# Antibody Fv variants against a bacterial helix-turn-helix domain protein

The target is a bacterial helix-turn-helix domain protein, possibly a single domain of a longer chain. The site lies mostly on helices and a short loop between them, and mixes leucines with charged and polar side chains.

Target sequence: MAKAPENFAETVKEVRQQLGLSQEELAHELGVSFSTINRWENSKTVPFKLARRQFEAFCVRMKEQGKLKHD

Starting antibody Fv: VH: QVQLVQSGAEVKKPGASVKVSCKASGYTFTSYNIHWVRQAPGQGLEWVGWIRPEYGTTFYAQKFRGRVTMTRDTSISTAYMELSRLRSDDTAVYYCARRVKDQFVVAFGYWGRGTLVTVSS VL: QAVLTQPPSVSGAPGQRVTISCTGSSSINLEKSRVHWYQQLPGTAPKLLIYGNNKRPSGVPDRFSGSKSGTSASLAITGLQAEDEADYYCQSFEVSVWARVFGGGTQLTVL

Predicted complex (target, then binder):
Amino acid sequence: MAKAPENFAETVKEVRQQLGLSQEELAHELGVSFSTINRWENSKTVPFKLARRQFEAFCVRMKEQGKLKHD
Amino acid sequence: QVQLVQSGAEVKKPGASVKVSCKASGYTFTSYNIHWVRQAPGQGLEWVGWIRPEYGTTFYAQKFRGRVTMTRDTSISTAYMELSRLRSDDTAVYYCARRVKDQFVVAFGYWGRGTLVTVSS
Amino acid sequence: QAVLTQPPSVSGAPGQRVTISCTGSSSINLEKSRVHWYQQLPGTAPKLLIYGNNKRPSGVPDRFSGSKSGTSASLAITGLQAEDEADYYCQSFEVSVWARVFGGGTQLTVL
């Protein structure tokens, strides 16, 4: 539904900044490690399909709560 | 070097509104949220909320929702906090602050000098 | 009531070690939240002293240190000096409401 971003790293950082969260706080919300978020944002790791779906589901929930802008 | 320069002291009557400014320099203004923190005389620090300058999106502490409005003007790297329906217990120094560059945490590494807002009849 | 509780005051003589505690209520999960510390000299803005429980920003002397265990965090000041007389605040993140929260503050007196 939403356009797939061309750069996942930029999207993760953009979403986290929209939410006003630190990397560790986002990691806690997603159930992943801080180092995972840091590697994602610095383009050091390409996430597995499951991790990407987990992040996308989180974004859907945040949009439903009015914490992220709708496209 | 990062600097946050705030507007001067304000005296207001109960029921009025006040708008405090915070001009940022020494970094890319749109890359970091501006937080607002207040301190009543002789009291502790109280977080008010933040604004994201790039899109003007905001998040307010529950206590201030409905009375606070945060805005910005990116052309002059300036954030604003407006507090309406002022009461005497809104008398405080209002600080703007920016987090450290370390993305791991949200800790306030840079502070304005504060703006005293006095609400008296 | 208070999300982060600090003692209202502490004191010590020059050269001594003092600690300032910061304890989270049930509404904040300090086990999973980082604690930051600020020094506020009279008439000035707060200054970041410790962040991420135990990291010192550049320019902060190593006689200031922080730690966290369970629901309590601690700021330690060794080699106490007259210029350390100030108010000290802890700060963290209350995850349930996504709010930044400060402790009530601790007034340090150097005797």

All structures and binding outcomes here are computer predictions, with no measurement behind them. HC and LC mark the binder's heavy and light chains, each numbered sequentially from its first residue.

## CDR-H3 and CDR-L3 around the target's Gly20 to Ser22 loop

HC Val105 to Asp is predicted to bind far worse than the starting design. The valine only grazes target Ser22, and the mutant has no reliable modelled pose. So faint a contact does not explain so large a drop. Valine stays.

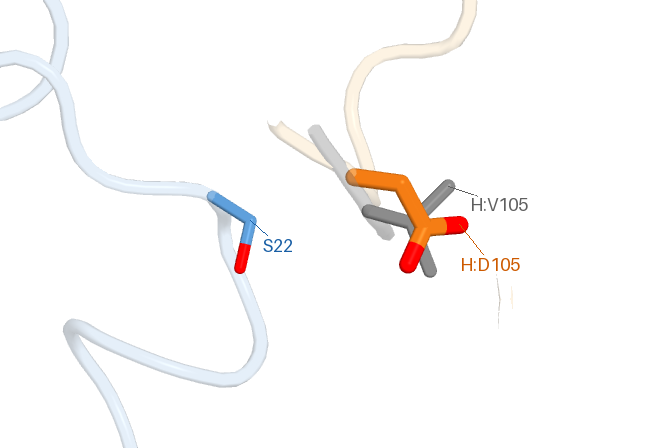
HC Val105 to Asp beside target Ser22, with the old side chain in gray, the new one in orange and the target in blue. Dashes in these pictures mark polar contacts in a single prediction; the description keeps to bonds found in a majority of the models.

LC Trp98 to Asp is strongly disfavored by the calculation. This CDR-L3 tryptophan lies against target Leu19, Leu21, Glu29, Met62 and Lys67, while the aspartate mutant cannot be placed with confidence. A short, charged side chain probably leaves the leucines and methionine uncovered, and it may repel Glu29.

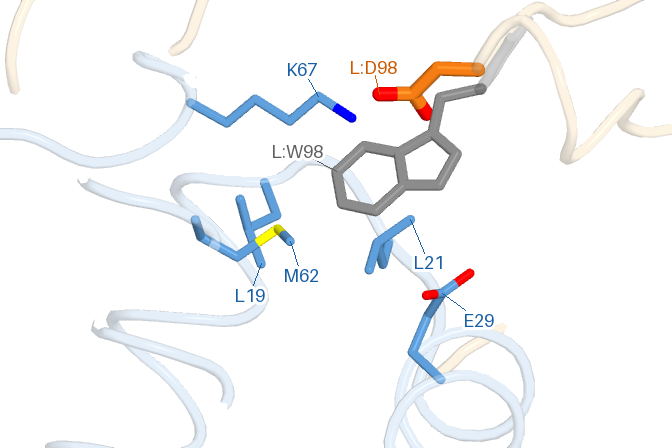
LC Trp98 to Asp, overlaid on the earlier pose, with target Leu19, Leu21, Glu29, Met62 and Lys67.

With HC Val106 to Ile, the modelled interaction gets stronger. Valine at this CDR-H3 position rests on target Ser22, and isoleucine keeps that contact while also reaching Leu21. Its extra carbon plausibly fills a small hydrophobic gap, enough to offset HC Gln103 no longer packing against target Arg16. This mutant becomes the best design so far.

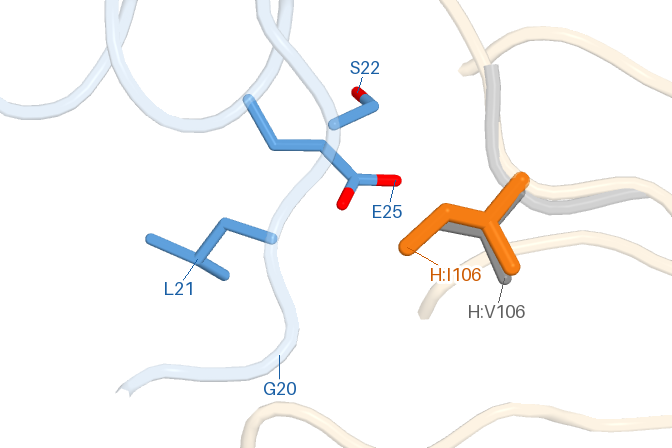
HC Val106 to Ile with target Gly20, Leu21, Ser22 and Glu25.

Changing LC Arg100 to Asn in that design is predicted to weaken binding greatly. From CDR-L3, the arginine donates a hydrogen bond to the backbone of target Gly20 and forms a salt bridge with Glu25. The mutant yields no dependable complex. Asparagine can hydrogen bond, but it is neutral and probably too short to span those partners.

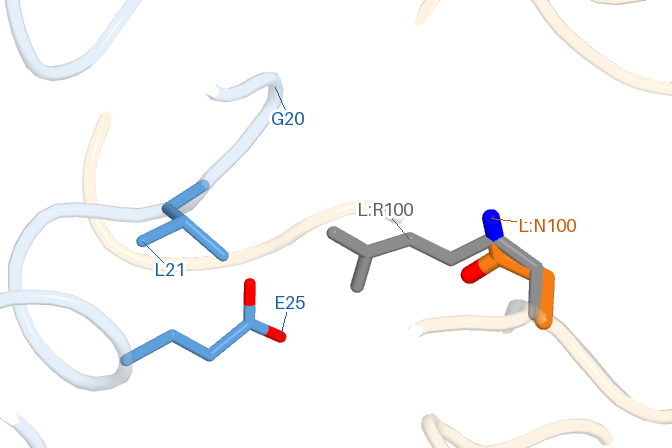
LC Arg100 to Asn, overlaid on the earlier pose, with target Gly20, Leu21 and Glu25.

LC Phe93 to Lys, also in CDR-L3, is predicted to bind worse. The phenylalanine ring touches target Leu21 and Glu25, whereas lysine touches only Glu25 and makes no salt bridge despite its opposite charge. LC Trp98 also loses its contacts with target Leu19 and Lys67. The ring, which is retained, seems both to cover Leu21 and to help seat the tryptophan.

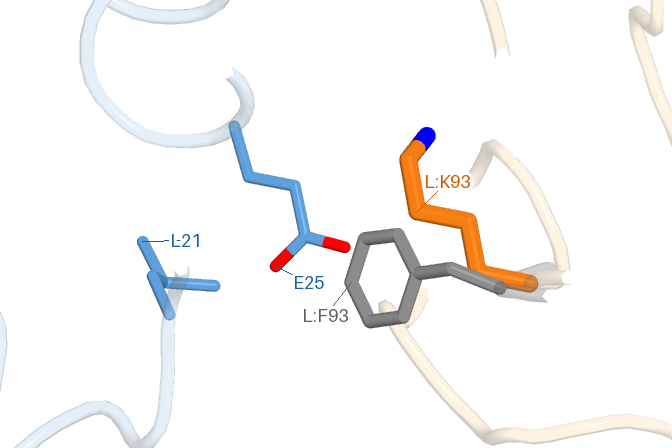
LC Phe93 to Lys with target Leu21 and Glu25.

The calculation heavily disfavors LC Trp98 to Glu. In the best design so far, the tryptophan covers target Leu19, Leu21, Met62 and Lys67, and both touches and hydrogen bonds to Glu29. With glutamate, no trustworthy pose emerges. Although longer than aspartate, it likely has the same problem, putting an acid on a largely nonpolar patch beside another acid.

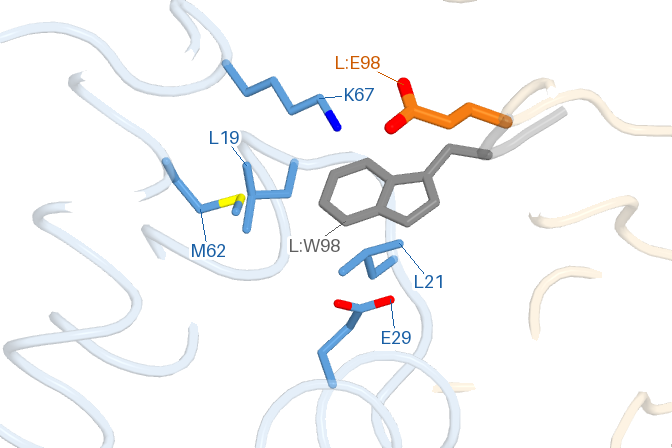
LC Trp98 to Glu, overlaid on the earlier pose, with target Leu19, Leu21, Glu29, Met62 and Lys67.

LC Arg100 to Tyr makes the modelled interaction much weaker. Arginine links the target's Gly20 backbone and Glu25, while the tyrosine mutant's placement is uncertain. Bulk and a hydroxyl group apparently cannot replace a positively charged group with several hydrogen bond donors.

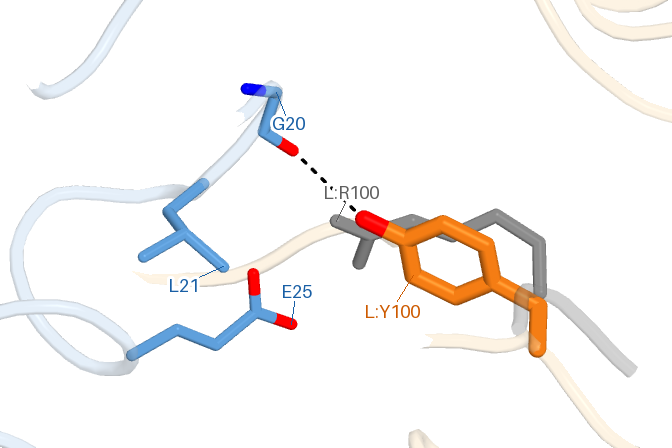
LC Arg100 to Tyr with target Gly20, Leu21 and Glu25.

## CDR-H3 beside target Glu24 and Phe34

HC Phe104 to Trp leaves predicted binding about the same. Both residues make backbone hydrogen bonds with target Ser22 and Glu24, and both lean on Phe34. The larger ring finds no additional partner, so the change is not kept.

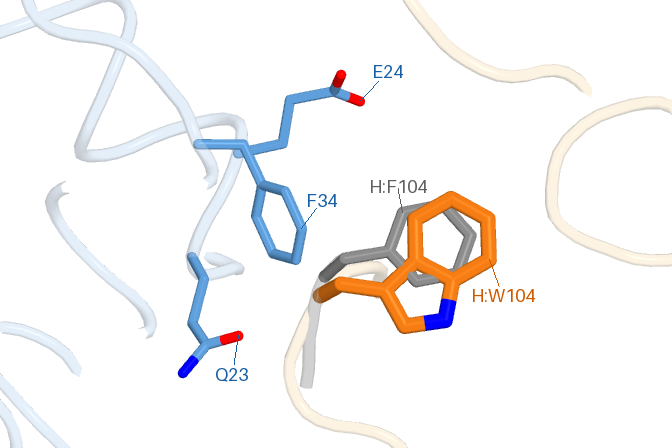
HC Phe104 to Trp with target Gln23, Glu24 and Phe34.

The calculation is similarly indifferent to HC Phe104 to Ile. Isoleucine preserves the hydrogen bonds with target Ser22 and Glu24 and the contact with Phe34. This suggests that aromatic stacking adds little here, and that the backbone bonds tolerate different side chain shapes. The best design so far is unchanged.

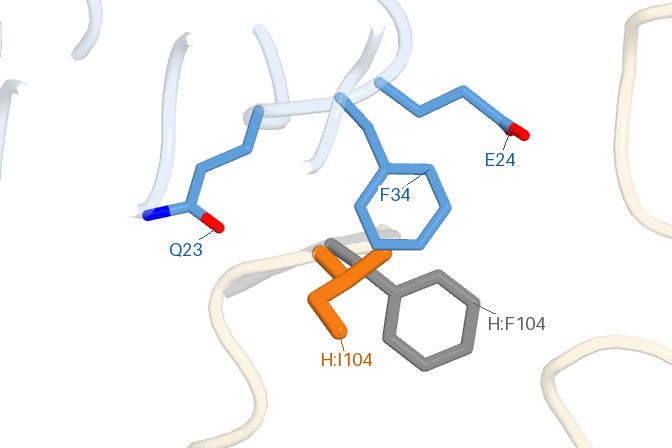
HC Phe104 to Ile with target Gln23, Glu24 and Phe34.

HC Phe104 to Arg is predicted to strengthen binding. Arginine retains the bond to target Ser22 and the contact with Phe34, and at Glu24 a salt bridge appears in place of the backbone bond. The likely benefit is that a long side chain can still lie against Phe34 while delivering a positive charge to an acidic surface. Arg104 is carried forward alongside HC Ile106.

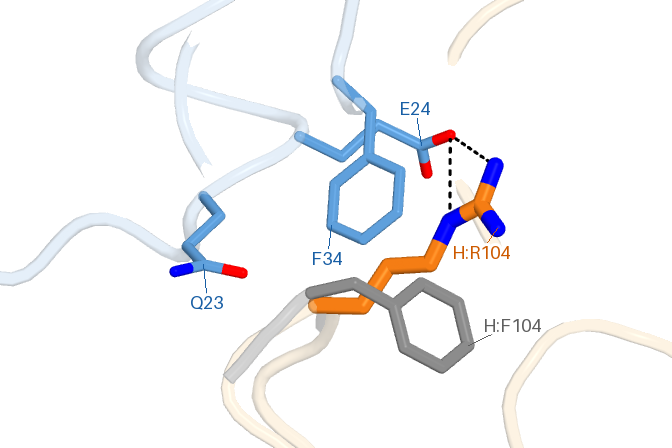
HC Phe104 to Arg with target Gln23, Glu24 and Phe34.

On that background, HC Val105 to Glu is favored by the calculation and is kept. Like valine, glutamate only brushes target Ser22. The differences are nearby: HC Arg104 now also lies against target Glu24, while LC Arg34 loses its salt bridge to that residue.

Since aspartate at this position is strongly disfavored, negative charge alone cannot explain either result. Glutamate's greater length may matter, or the presence of HC Arg104, which the aspartate mutant lacks. These mutants do not separate the possibilities.

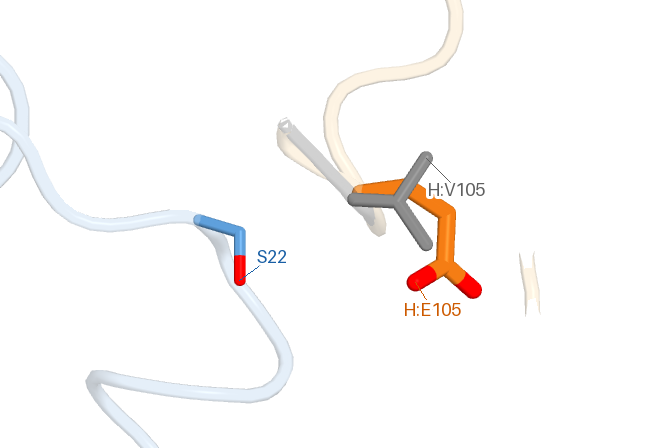
HC Val105 to Glu beside target Ser22.

## Along the target helix from Glu24 to His28

For LC Arg100 to Ser, predicted binding is far worse than for the best design so far. Serine has neither arginine's reach toward the target's Gly20 backbone nor its charge for Glu25, and the mutant settles into no convincing pose. Taken with asparagine and tyrosine, this suggests the position needs length and positive charge together.

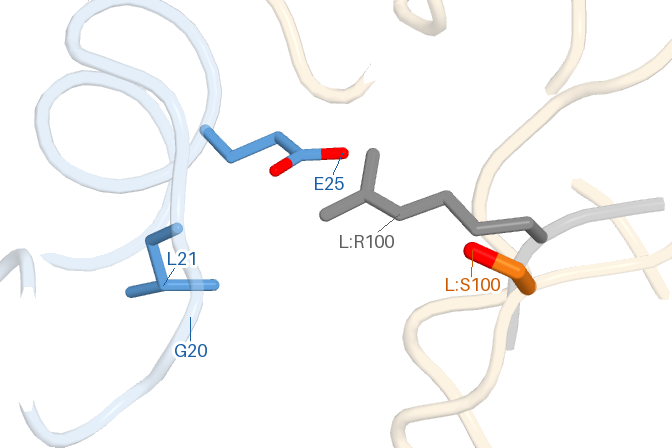
LC Arg100 to Ser with target Gly20, Leu21 and Glu25.

The modelled interaction gets much weaker with HC Arg104 to His. Histidine keeps the backbone bonds and still contacts target Glu24 and Phe34, but the Glu24 salt bridge becomes an ordinary hydrogen bond. LC Trp98 also loses its hydrogen bond to target Glu29.

Histidine is mostly uncharged at neutral pH, so lost charge is a plausible cause, perhaps more costly now that HC Glu105 is next door. Still, the contacts change little for a drop this large. Arginine stays.

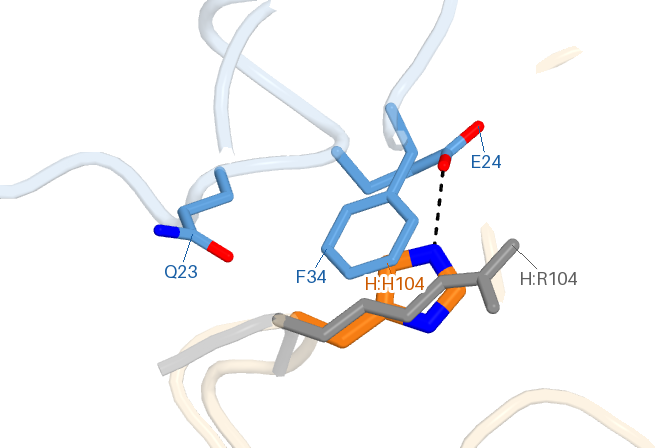
HC Arg104 to His with target Gln23, Glu24 and Phe34.

LC Lys32 to Ser, in CDR-L1, makes no appreciable difference to predicted binding. Lysine rests against target His28, and serine does too while adding a hydrogen bond. Elsewhere, LC Trp98 trades its hydrogen bond with target Glu29 for one to the Leu19 backbone, HC Trp50 leaves target Leu19, and HC Glu105 comes near the like charge of target Glu24. The gains and losses may cancel, and lysine remains.

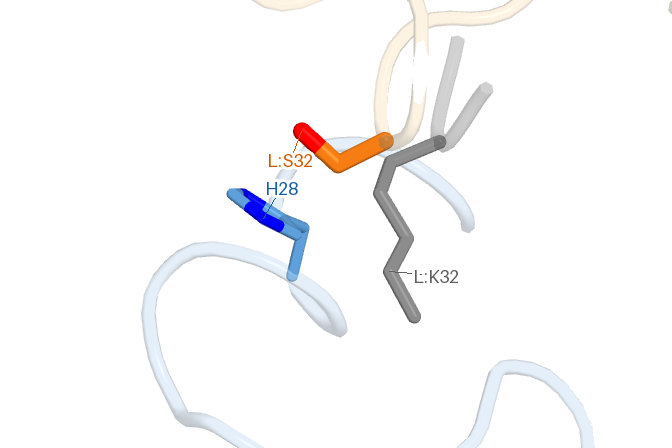
LC Lys32 to Ser with target His28.

## CDR-H2 near target Gln18 and Leu19

HC Trp50 to Ser is predicted to bind about as well as the best design so far. Tryptophan sits on target Leu19 and Gly20, whereas serine has no lasting contact with the target. Other residues may compensate, since HC Phe59 takes up contact with target Leu19 and LC Arg34 regains its salt bridge to target Glu24. Against that, LC Trp98 loses touch with target Glu29, and HC Glu105 approaches Glu24. The change is not adopted.

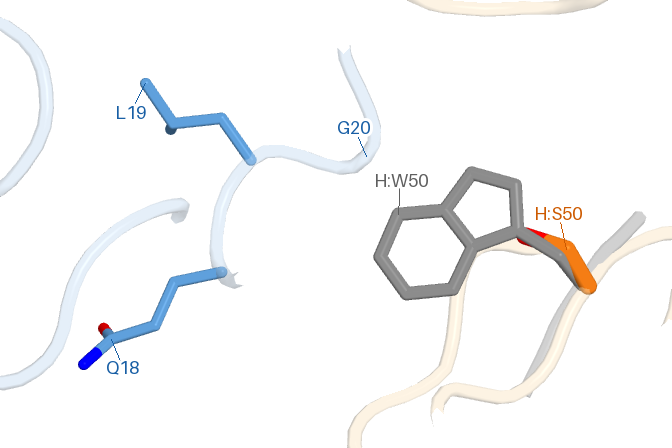
HC Trp50 to Ser with target Gln18, Leu19 and Gly20.

HC Trp50 to Gln is neither favored nor disfavored by the calculation. Glutamine gives up target Leu19 and only skims Gly20, and LC Trp98 again loses target Glu29. Meanwhile HC Glu54 meets target Ala2, and HC Tyr55 meets target Glu14 and Gln18. HC Trp50 stays, but both replacements suggest that its neighbors can cover for it.

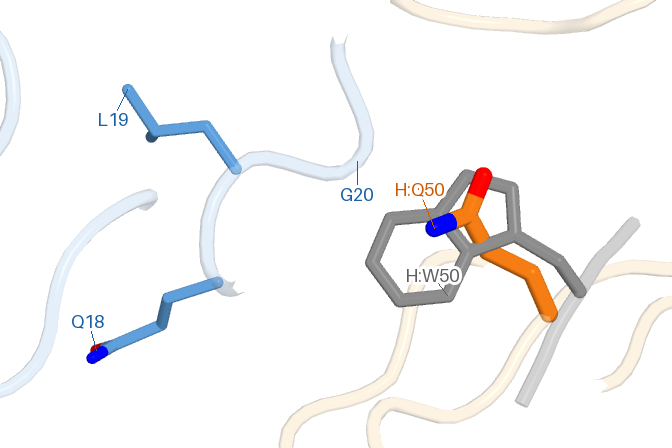
HC Trp50 to Gln with target Gln18, Leu19 and Gly20.

HC Thr57 to Asp is predicted to bind better, and the change is kept. Threonine makes marginal contact with target Lys69, and aspartate makes equally marginal contact with Gln18, with no salt bridge to Lys69. LC Trp98 shifts its hydrogen bond from target Glu29 to the Leu19 backbone, and HC Trp50 loses contact with Leu19. The same shifts accompany LC Lys32 to Ser without a gain, so the contacts leave this result unexplained.

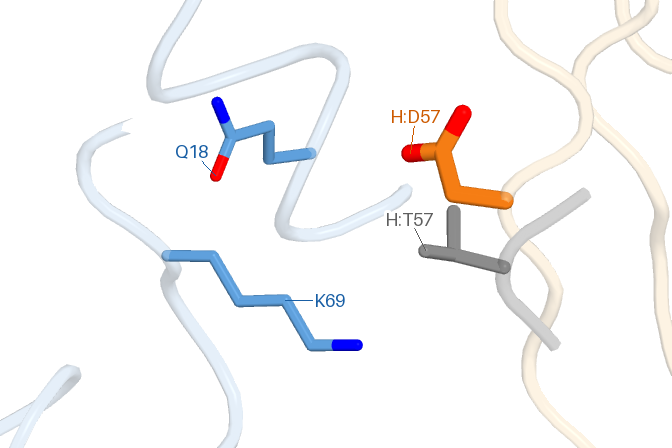
HC Thr57 to Asp with target Gln18 and Lys69.

## The whole interface

The best design overall carries HC Thr57 to Asp, Phe104 to Arg, Val105 to Glu and Val106 to Ile, with the LC unchanged. It is predicted to bind far better than the starting design, and its interface is modelled with confidence.

Final sequence: VH: QVQLVQSGAEVKKPGASVKVSCKASGYTFTSYNIHWVRQAPGQGLEWVGWIRPEYGDTFYAQKFRGRVTMTRDTSISTAYMELSRLRSDDTAVYYCARRVKDQREIAFGYWGRGTLVTVSS VL: QAVLTQPPSVSGAPGQRVTISCTGSSSINLEKSRVHWYQQLPGTAPKLLIYGNNKRPSGVPDRFSGSKSGTSASLAITGLQAEDEADYYCQSFEVSVWARVFGGGTQLTVL

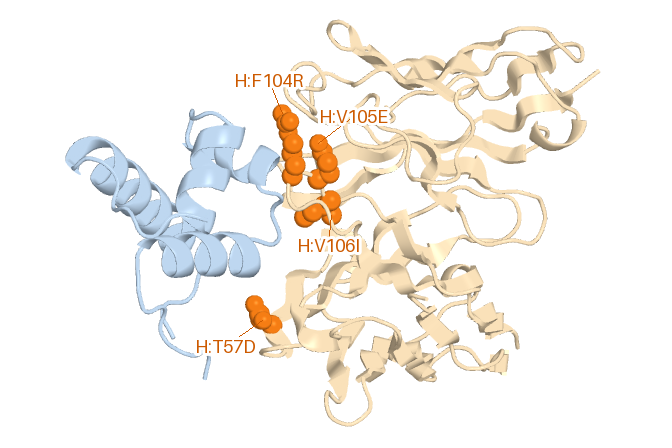
The final complex, with the target in pale blue, the binder in pale orange and the side chains that differ from the start as orange spheres.

The predictions favor a binder that grips the target's Gly20 to Ser22 loop and the acidic helix after it. On the nonpolar side, they favor the broad ring of LC Trp98 over target Leu19, Leu21 and Met62, with LC Phe93 and HC Ile106 also closing around Leu21. On the acidic side, they favor arginines: LC Arg100 for target Glu25 and the Gly20 backbone, and HC Arg104 for target Glu24 and Phe34.

They also prefer glutamate at HC 105, alongside HC Arg104, and aspartate at HC 57, though neither has a clear direct role. HC 50 and LC 32 tolerate the smaller polar residues tried, which shows that a contact in a model need not be an essential one.

The changes to avoid, by these predictions, are acids at LC 98, lysine at LC 93, neutral replacements for LC Arg100, histidine in place of HC Arg104, and aspartate at HC 105, at least beside HC Phe104. Overall, the calculation favors keeping the target's leucines covered with hydrophobic side chains and pairing its Glu24 and Glu25 with arginines.